The target is a DUF3876 domain-containing protein from Bacteroidales: MKRKINHPNTPRLMKRIKKDYLFFNLFSIVGTWESINLNPTVIIYRNDKEYLLSIIYVSETTKQASPATYEIQQDGSQYFIATASKRLYVDYDSAKDVLSISSLGDYLRN

The starting binder is a nanobody: DVQLVESGGGLVQPGGSLRLSCAASGFTINNYFVGWFRQAPGKEREFIGAILVIAGAAFYAVSVKGRFTISRDNSKNTLYLQMNSLRPEDTAVYYCAAWELVPNKQASNAYWGQGTLVTVSS

Here is the predicted structure of the unmutated complex.
Amino acid sequence: MKRKINHPNTPRLMKRIKKDYLFFNLFSIVGTWESINLNPTVIIYRNDKEYLLSIIYVSETTKQASPATYEIQQDGSQYFIATASKRLYVDYDSAKDVLSISSLGDYLRN
Amino acid sequence: DVQLVESGGGLVQPGGSLRLSCAASGFTINNYFVGWFRQAPGKEREFIGAILVIAGAAFYAVSVKGRFTISRDNSKNTLYLQMNSLRPEDTAVYYCAAWELVPNKQASNAYWGQGTLVTVSS
């Protein structure tokens, strides 16, 4: 298996096929993650059965926090969270210890 | 009947330490994001730090990082803010606040405590 060539139609798919063959376990990304793009802090953790991702919004104007928590789900070899408007895909480069979340960009472990 | 009660404020000299408590009743803090905020006279409320309780994950504003530590005591349903190396500019009313964690939903409401005054002065 290993499937690797199940998504043959894009250049990103070729990279994804190599990544799918070497994809990561969710426990590897448990932790607190800080954005290099000035996006909110992300915390990845588990409860009894699920891996959860919380995005921590802190507003400078209202001085309030508004955490948003999502179950990390799997679609084939891809992990994602389902927000109200779209899916955000969760990816991890184990060699560099870099987490990536779709349009939110890259994160470094805190 | 959800309630947060801060305590432990007082007068302390510069360089000193204080530990604040945030005691929760009417809910179990484990399912909450709990944060500390402060408001100095004539200034807007400022975020200081927070903990995602179920994950044990704390994070802090840059202004207090390395000096303030958040911890919890599950048996007392209480959070603590340990404040070290206090400075006159840390003088403020300190508040705790809690947001319920609901999966696949952004929290919109918070419960706030009444505040506890910390004065750092010679």

The site lies mostly on the target's strands. The binder's CDR2 covers target Ile43 and Tyr45, its CDR1 reaches target Ile56, Ala65 and Pro67, and its CDR3 runs along target Ala65 to Thr69. Framework residues meet target Val58, Lys63 and Gln64.

Every replacement is in the binder, and numbering is sequential along each chain, with no antibody scheme. All structures and outcomes here are computed, and none has been confirmed by experiment.

Does a candidate with Phe33 to Leu and Gln106 to Leu outperform the starting binder? Yes, it is predicted to bind far better and becomes the running best. In CDR1, Leu33 keeps target Ile56 and Pro67 but gives up Ala65, while Leu106 in CDR3 rests on target Ala68 as glutamine does. Binder Phe59 gains target Thr41, but such modest changes hardly explain so large a gain.

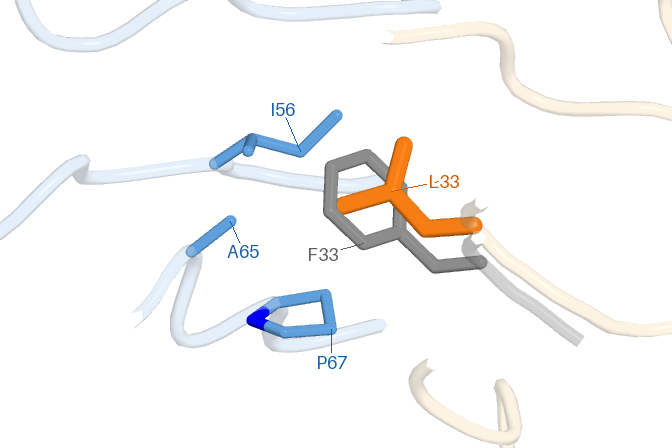
Phe33 to Leu beside target Ile56, Ala65 and Pro67, with the old side chain gray, the new one orange and target residues blue. Each close-up shows one of several predicted models, with close polar atoms joined by dashes; the discussion ignores those that don't recur across predictions.

Would a candidate with Ala55 to Gly and Ala57 to Leu outcompete the running best? No, it is predicted to lose by a wide margin. In CDR2, glycine lacks the methyl group that meets target Tyr45, and position 57 trades target Ile43 for Gly31. Binder Leu33 also loses target Pro67. Either replacement could be loosening the hydrophobic fit.

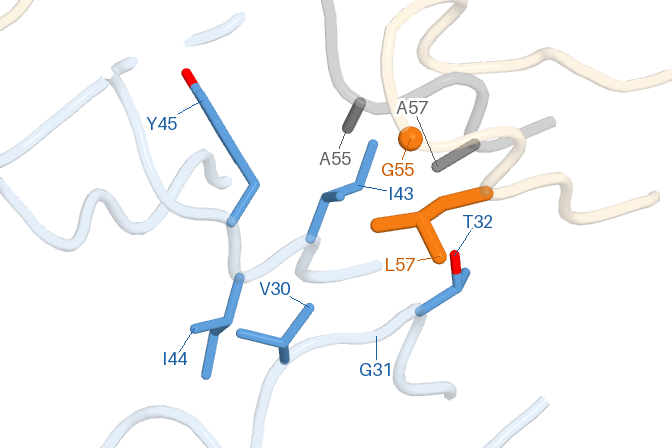
Ala57 to Leu and Ala55 to Gly, with target Gly31, Thr32, Ile43 and Tyr45.

If the running best acquires Asn30 to Asp, Ala55 to Gly and Leu106 to Pro, which way would binding move? Sharply downward, by prediction. Position 30 in CDR1 has no lasting contact either way, Gly55 again loses target Tyr45, and Pro106 leaves target Ala68. The backbone hydrogen bond between binder Ala107 and target Pro67 also goes, perhaps because proline constrains the loop.

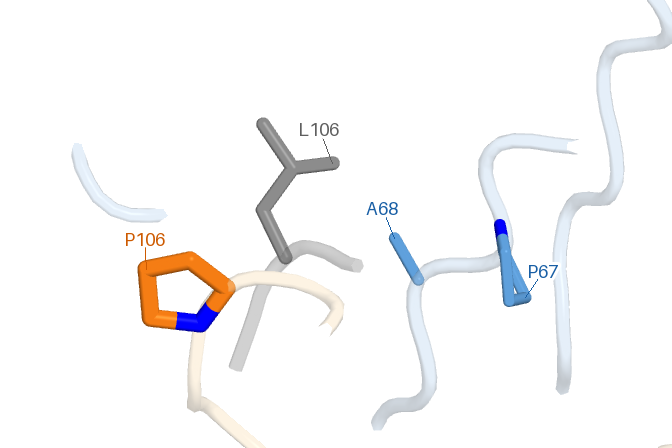
Leu106 to Pro beside target Pro67 and Ala68.

If you try Trp99 to Glu and Lys105 to Arg, what would you anticipate? A steep decline in predicted binding. In the running best's CDR3, Trp99 lies against target Ala65 and Pro67, while Lys105 only grazes target Pro67 to Thr69. The candidate cannot be placed reliably on the target, so there are no new contacts to interpret.

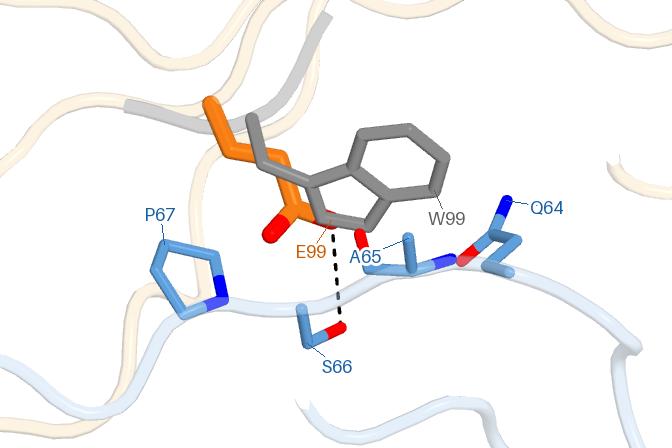
Trp99 to Glu, with target Gln64, Ala65, Ser66 and Pro67.

What happens when the binder carries Leu52 to Tyr, Ala107 to Leu and Ala110 to Tyr? Modelled binding deteriorates badly, and no dependable arrangement emerges. Beforehand, binder Leu52 in CDR2 sits on target Ile43 and Tyr45. In CDR3, Ala107 touches and hydrogen-bonds to target Pro67, while Ala110 has no stable partner. All three replacements add bulk, so crowding is plausible.

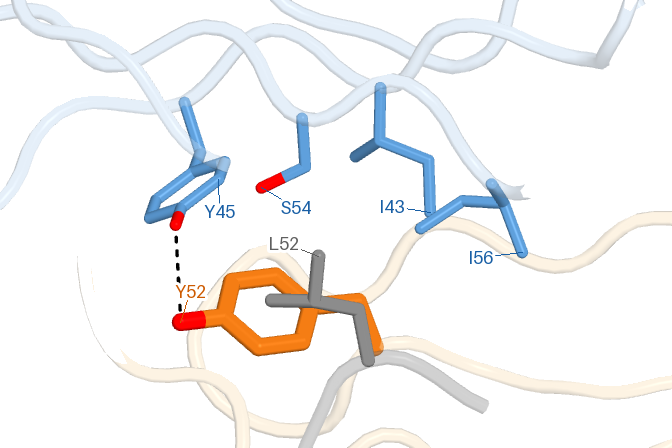
Leu52 to Tyr, with target Ile43, Tyr45, Ser54 and Ile56.

Which direction does binding move with Leu106 to Gln? Upward in the prediction, making this the running best. The restored glutamine still meets target Ala68. Binder Trp99 gains a hydrogen bond to target Ser66, and binder Lys105 a backbone one to target Thr69, suggesting a better-seated loop. Only Leu33 now differs from the start, so it accounts for the advantage so far.

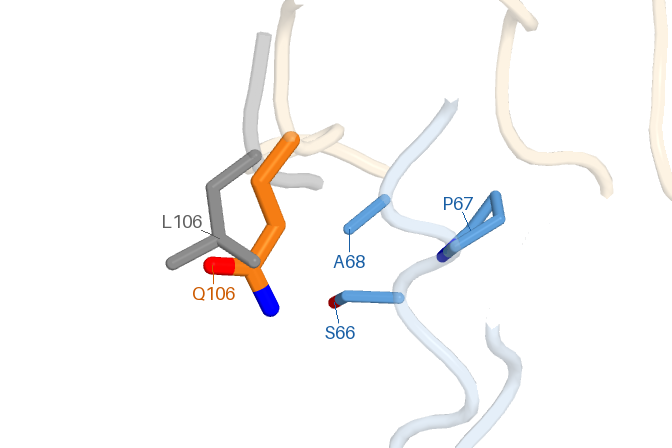
Leu106 to Gln beside target Ser66, Pro67 and Ala68.

Does a candidate with Leu33 to Phe, Trp99 to Glu and Ser108 to Thr outperform the running best? Yes, it is predicted to bind better, and all three replacements carry forward. Phe33 covers target Ile56, Ala65 and Pro67, as Leu33 does just beforehand. Glu99 keeps only Pro67 of tryptophan's target partners, and position 108 in CDR3 stays out of steady contact.

The binder shifts, bringing framework Phe37 onto target Gln64 and Phe47 from target Val58 onto Lys63 and Gln64. Binder Ala55 loses target Tyr45, and Lys105 its backbone bond. Since Glu99 fares poorly earlier, alongside Leu33, Arg105 and Leu106, its effect may depend on its company.

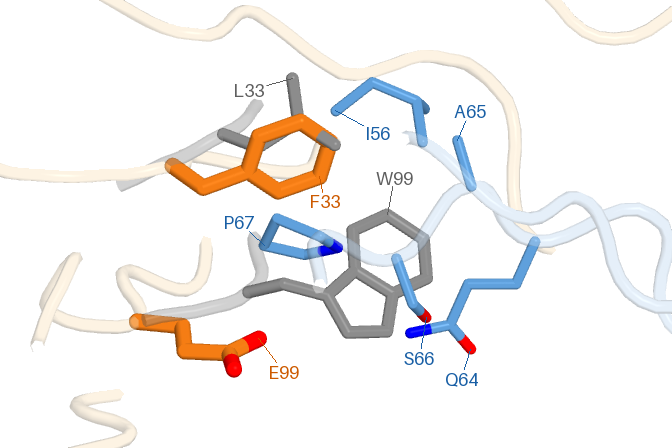
Leu33 to Phe and Trp99 to Glu, with target Ile56 and Gln64 through Pro67.

Would a candidate with Phe33 to Tyr, Glu99 to Tyr and Pro103 to Asn outcompete the running best? No, it is expected to lose heavily. Tyr33 adds a hydrogen bond to the backbone of target Ala65, and Tyr99 one to target Gln64. However, Pro103 in CDR3 nestles against target Leu52, Tyr70 and Glu71, a region asparagine merely brushes. The new bonds may not repay the lost packing or added bulk.

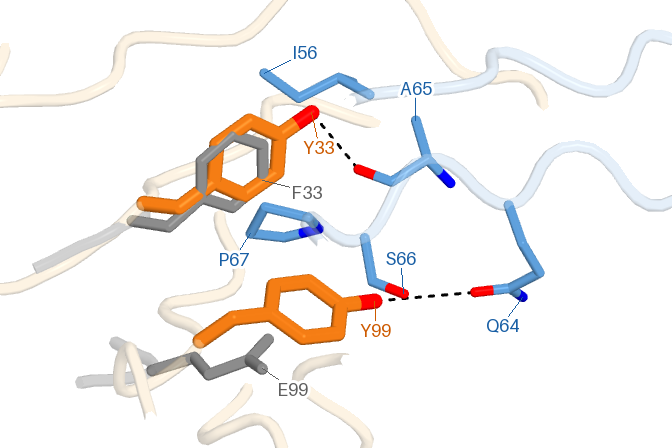
Phe33 to Tyr and Glu99 to Tyr, with target Ile56 and Gln64 through Pro67.

Suppose the running best acquires Ile54 to Tyr and Leu101 to Glu: where would binding go? Far downward, as computed. Tyr54 in CDR2 keeps target Tyr45 and adds Asn47. Glu101 in CDR3 keeps target Pro67 and hydrogen-bonds to Thr69, but abandons Tyr45. A carboxylate may be costly in this hydrophobic spot, especially with binder Glu99 nearby.

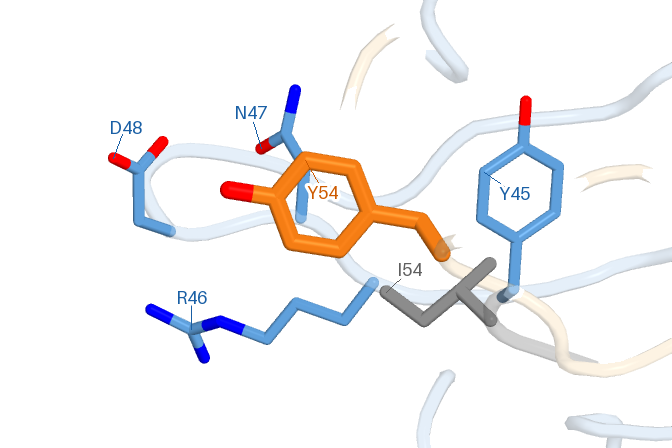
Ile54 to Tyr beside target Tyr45, Arg46, Asn47 and Asp48.

What would you anticipate from Phe33 to Ile, Leu52 to Phe and Glu99 to Ser? A large decline in modelled binding. Ile33 retains only target Pro67, and Ser99 has no lasting contact. Phe52 still meets target Ile43 and Tyr45, but binder Ala57 and Leu101 lose their respective holds on those residues. Thinner packing across the site is a likely cause.

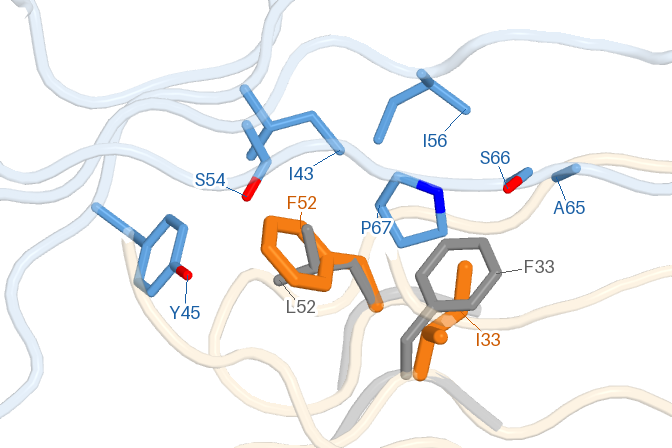
Phe33 to Ile and Leu52 to Phe, with target Ile43, Tyr45, Ile56, Ala65 and Pro67.

What happens when the binder carries Val102 to Ile? Predicted binding stays about level, and the running best keeps valine. Either side chain at this CDR3 position only skims target Thr69, so the extra carbon presumably has little to press against.

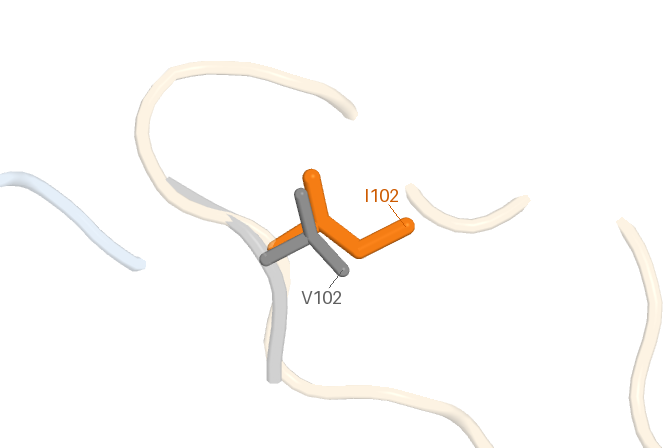
Val102 to Ile, with no target residue near enough to draw.

Which direction does binding move with Phe33 to Leu, Ala57 to Leu and Asn104 to Gly? Steeply downward, by prediction. Leu33 loses target Ala65, Leu57 adds target Gly31, and Gly104 in CDR3 preserves the backbone hydrogen bond to target Thr69. The binder shifts, and its Phe47 leaves target Lys63, Gln64 and Ala65 for Val58, which may be the costly part.

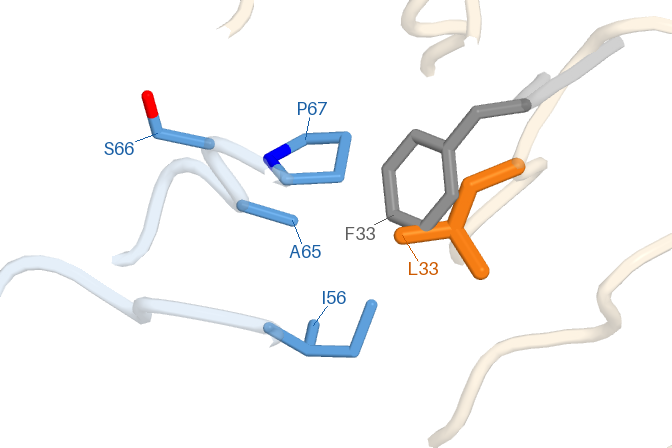
Phe33 to Leu beside target Ile56, Ala65, Ser66 and Pro67.

Does a candidate with Leu52 to Pro and Glu99 to Asp outperform the running best? No, its computed binding is much worse. The binder sits differently, with Asp99 hydrogen-bonding to target Thr69. Pro52, however, loses target Ile43 and scarcely reaches Tyr45, and the polar gains seem unable to compensate.

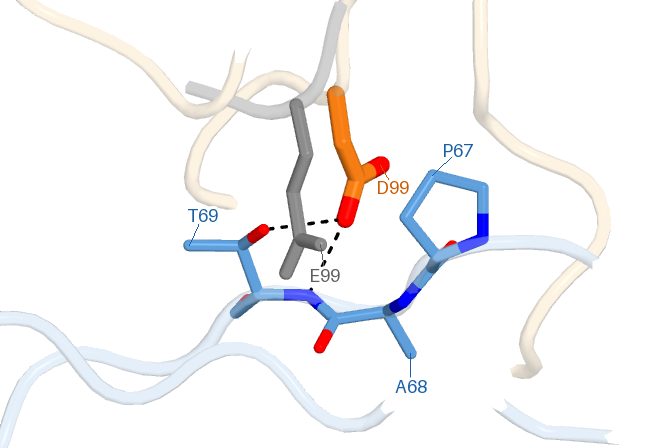
Glu99 to Asp beside target Pro67, Ala68 and Thr69, with the old binder overlaid on the new pose.

Would Leu52 to Tyr alone let a candidate outcompete the running best? No, it is predicted to lose badly, with no trustworthy placement on the target. This time the cost belongs to one replacement. Leucine's place against target Ile43 and Tyr45 may be unable to accommodate a ring tipped with a hydroxyl.

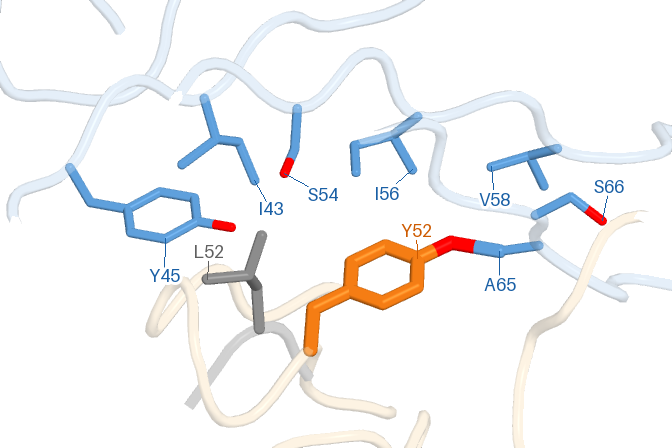
Leu52 to Tyr, with target residues including Ile43, Tyr45, Ser54 and Ile56.

If the running best acquires Phe33 to Leu and Ala58 to Pro, which way would binding move? A long way down, as modelled. Leu33 loses target Ile56 and Ala65, and binder Phe47 again leaves target Lys63 to Ala65 as the binder shifts. Position 58 has no steady partner before or after, though proline could distort CDR2.

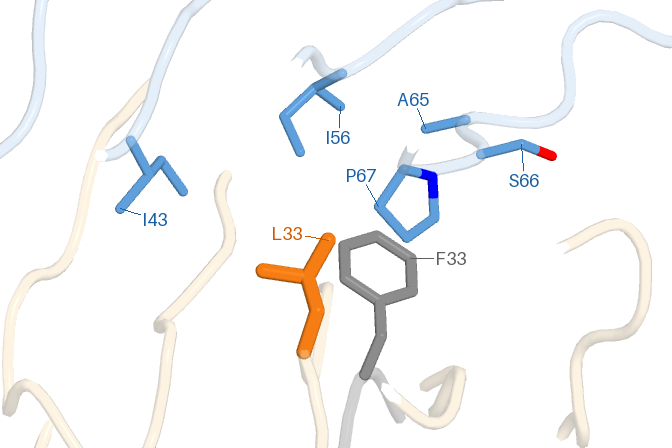
Phe33 to Leu, with target Ile43, Ile56 and Ala65 through Pro67.

If you try Phe33 to Leu with Asn104 to Gly, what would you anticipate? A severe decline in predicted binding. Gly104 keeps the backbone bond to target Thr69, but Leu33 loses target Ala65 and binder Phe47 loses target Gln64, despite new backbone bonds elsewhere. Reduced packing, a floppier CDR3 or both could be responsible.

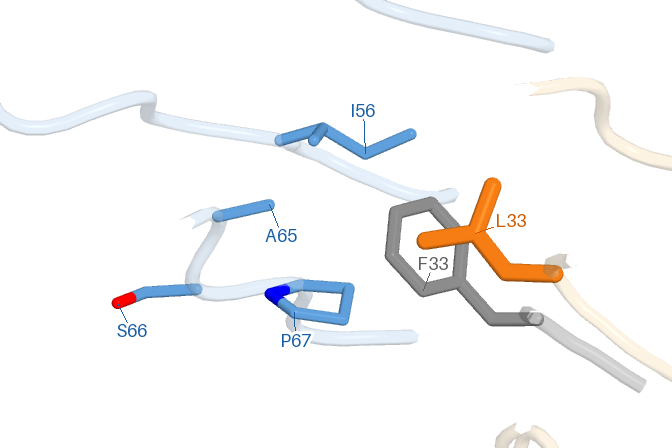
Phe33 to Leu, with target Ile56 and Ala65 through Pro67.

The best design overall comes from the candidate combining Leu33 to Phe, Trp99 to Glu and Ser108 to Thr. It differs from the start only by Glu99 and Thr108, and is predicted to bind far better: DVQLVESGGGLVQPGGSLRLSCAASGFTINNYFVGWFRQAPGKEREFIGAILVIAGAAFYAVSVKGRFTISRDNSKNTLYLQMNSLRPEDTAVYYCAAEELVPNKQATNAYWGQGTLVTVSS

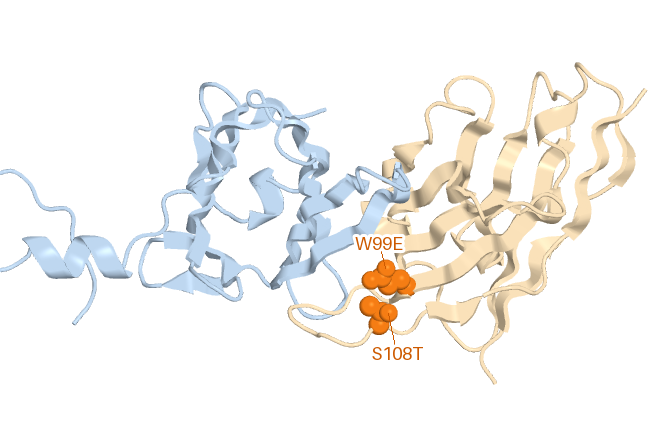
The whole final complex, with the target pale blue, the binder pale orange and side chains that differ from the start as orange spheres.

What, then, does this target want? The predictions favor hydrophobic cover for target Ile43, Tyr45, Ile56 and Pro67, supplied by binder Phe33, Leu52, Ile54, a small Ala57, Phe59 and Leu101. Around that core, binder Pro103 fits against target Leu52, Tyr70 and Glu71, the backbone of binder Asn104 pairs with target Thr69, and the framework aromatics Phe37 and Phe47 meet target Gln64.

Binder positions 33 and 99 appear linked. Leucine is favored at 33 when 99 is a bulky tryptophan, whereas the best design pairs phenylalanine with glutamate, alongside Thr108. Every departure from that pair loses, though always with other replacements present.

The predictions argue most directly against tyrosine at binder position 52. From combined replacements, they also caution against glycine at 55 or 104, leucine at 57, charge at 101 and new prolines in the loops. Extra hydrogen bonds repeatedly fail to rescue candidates that give up hydrophobic packing.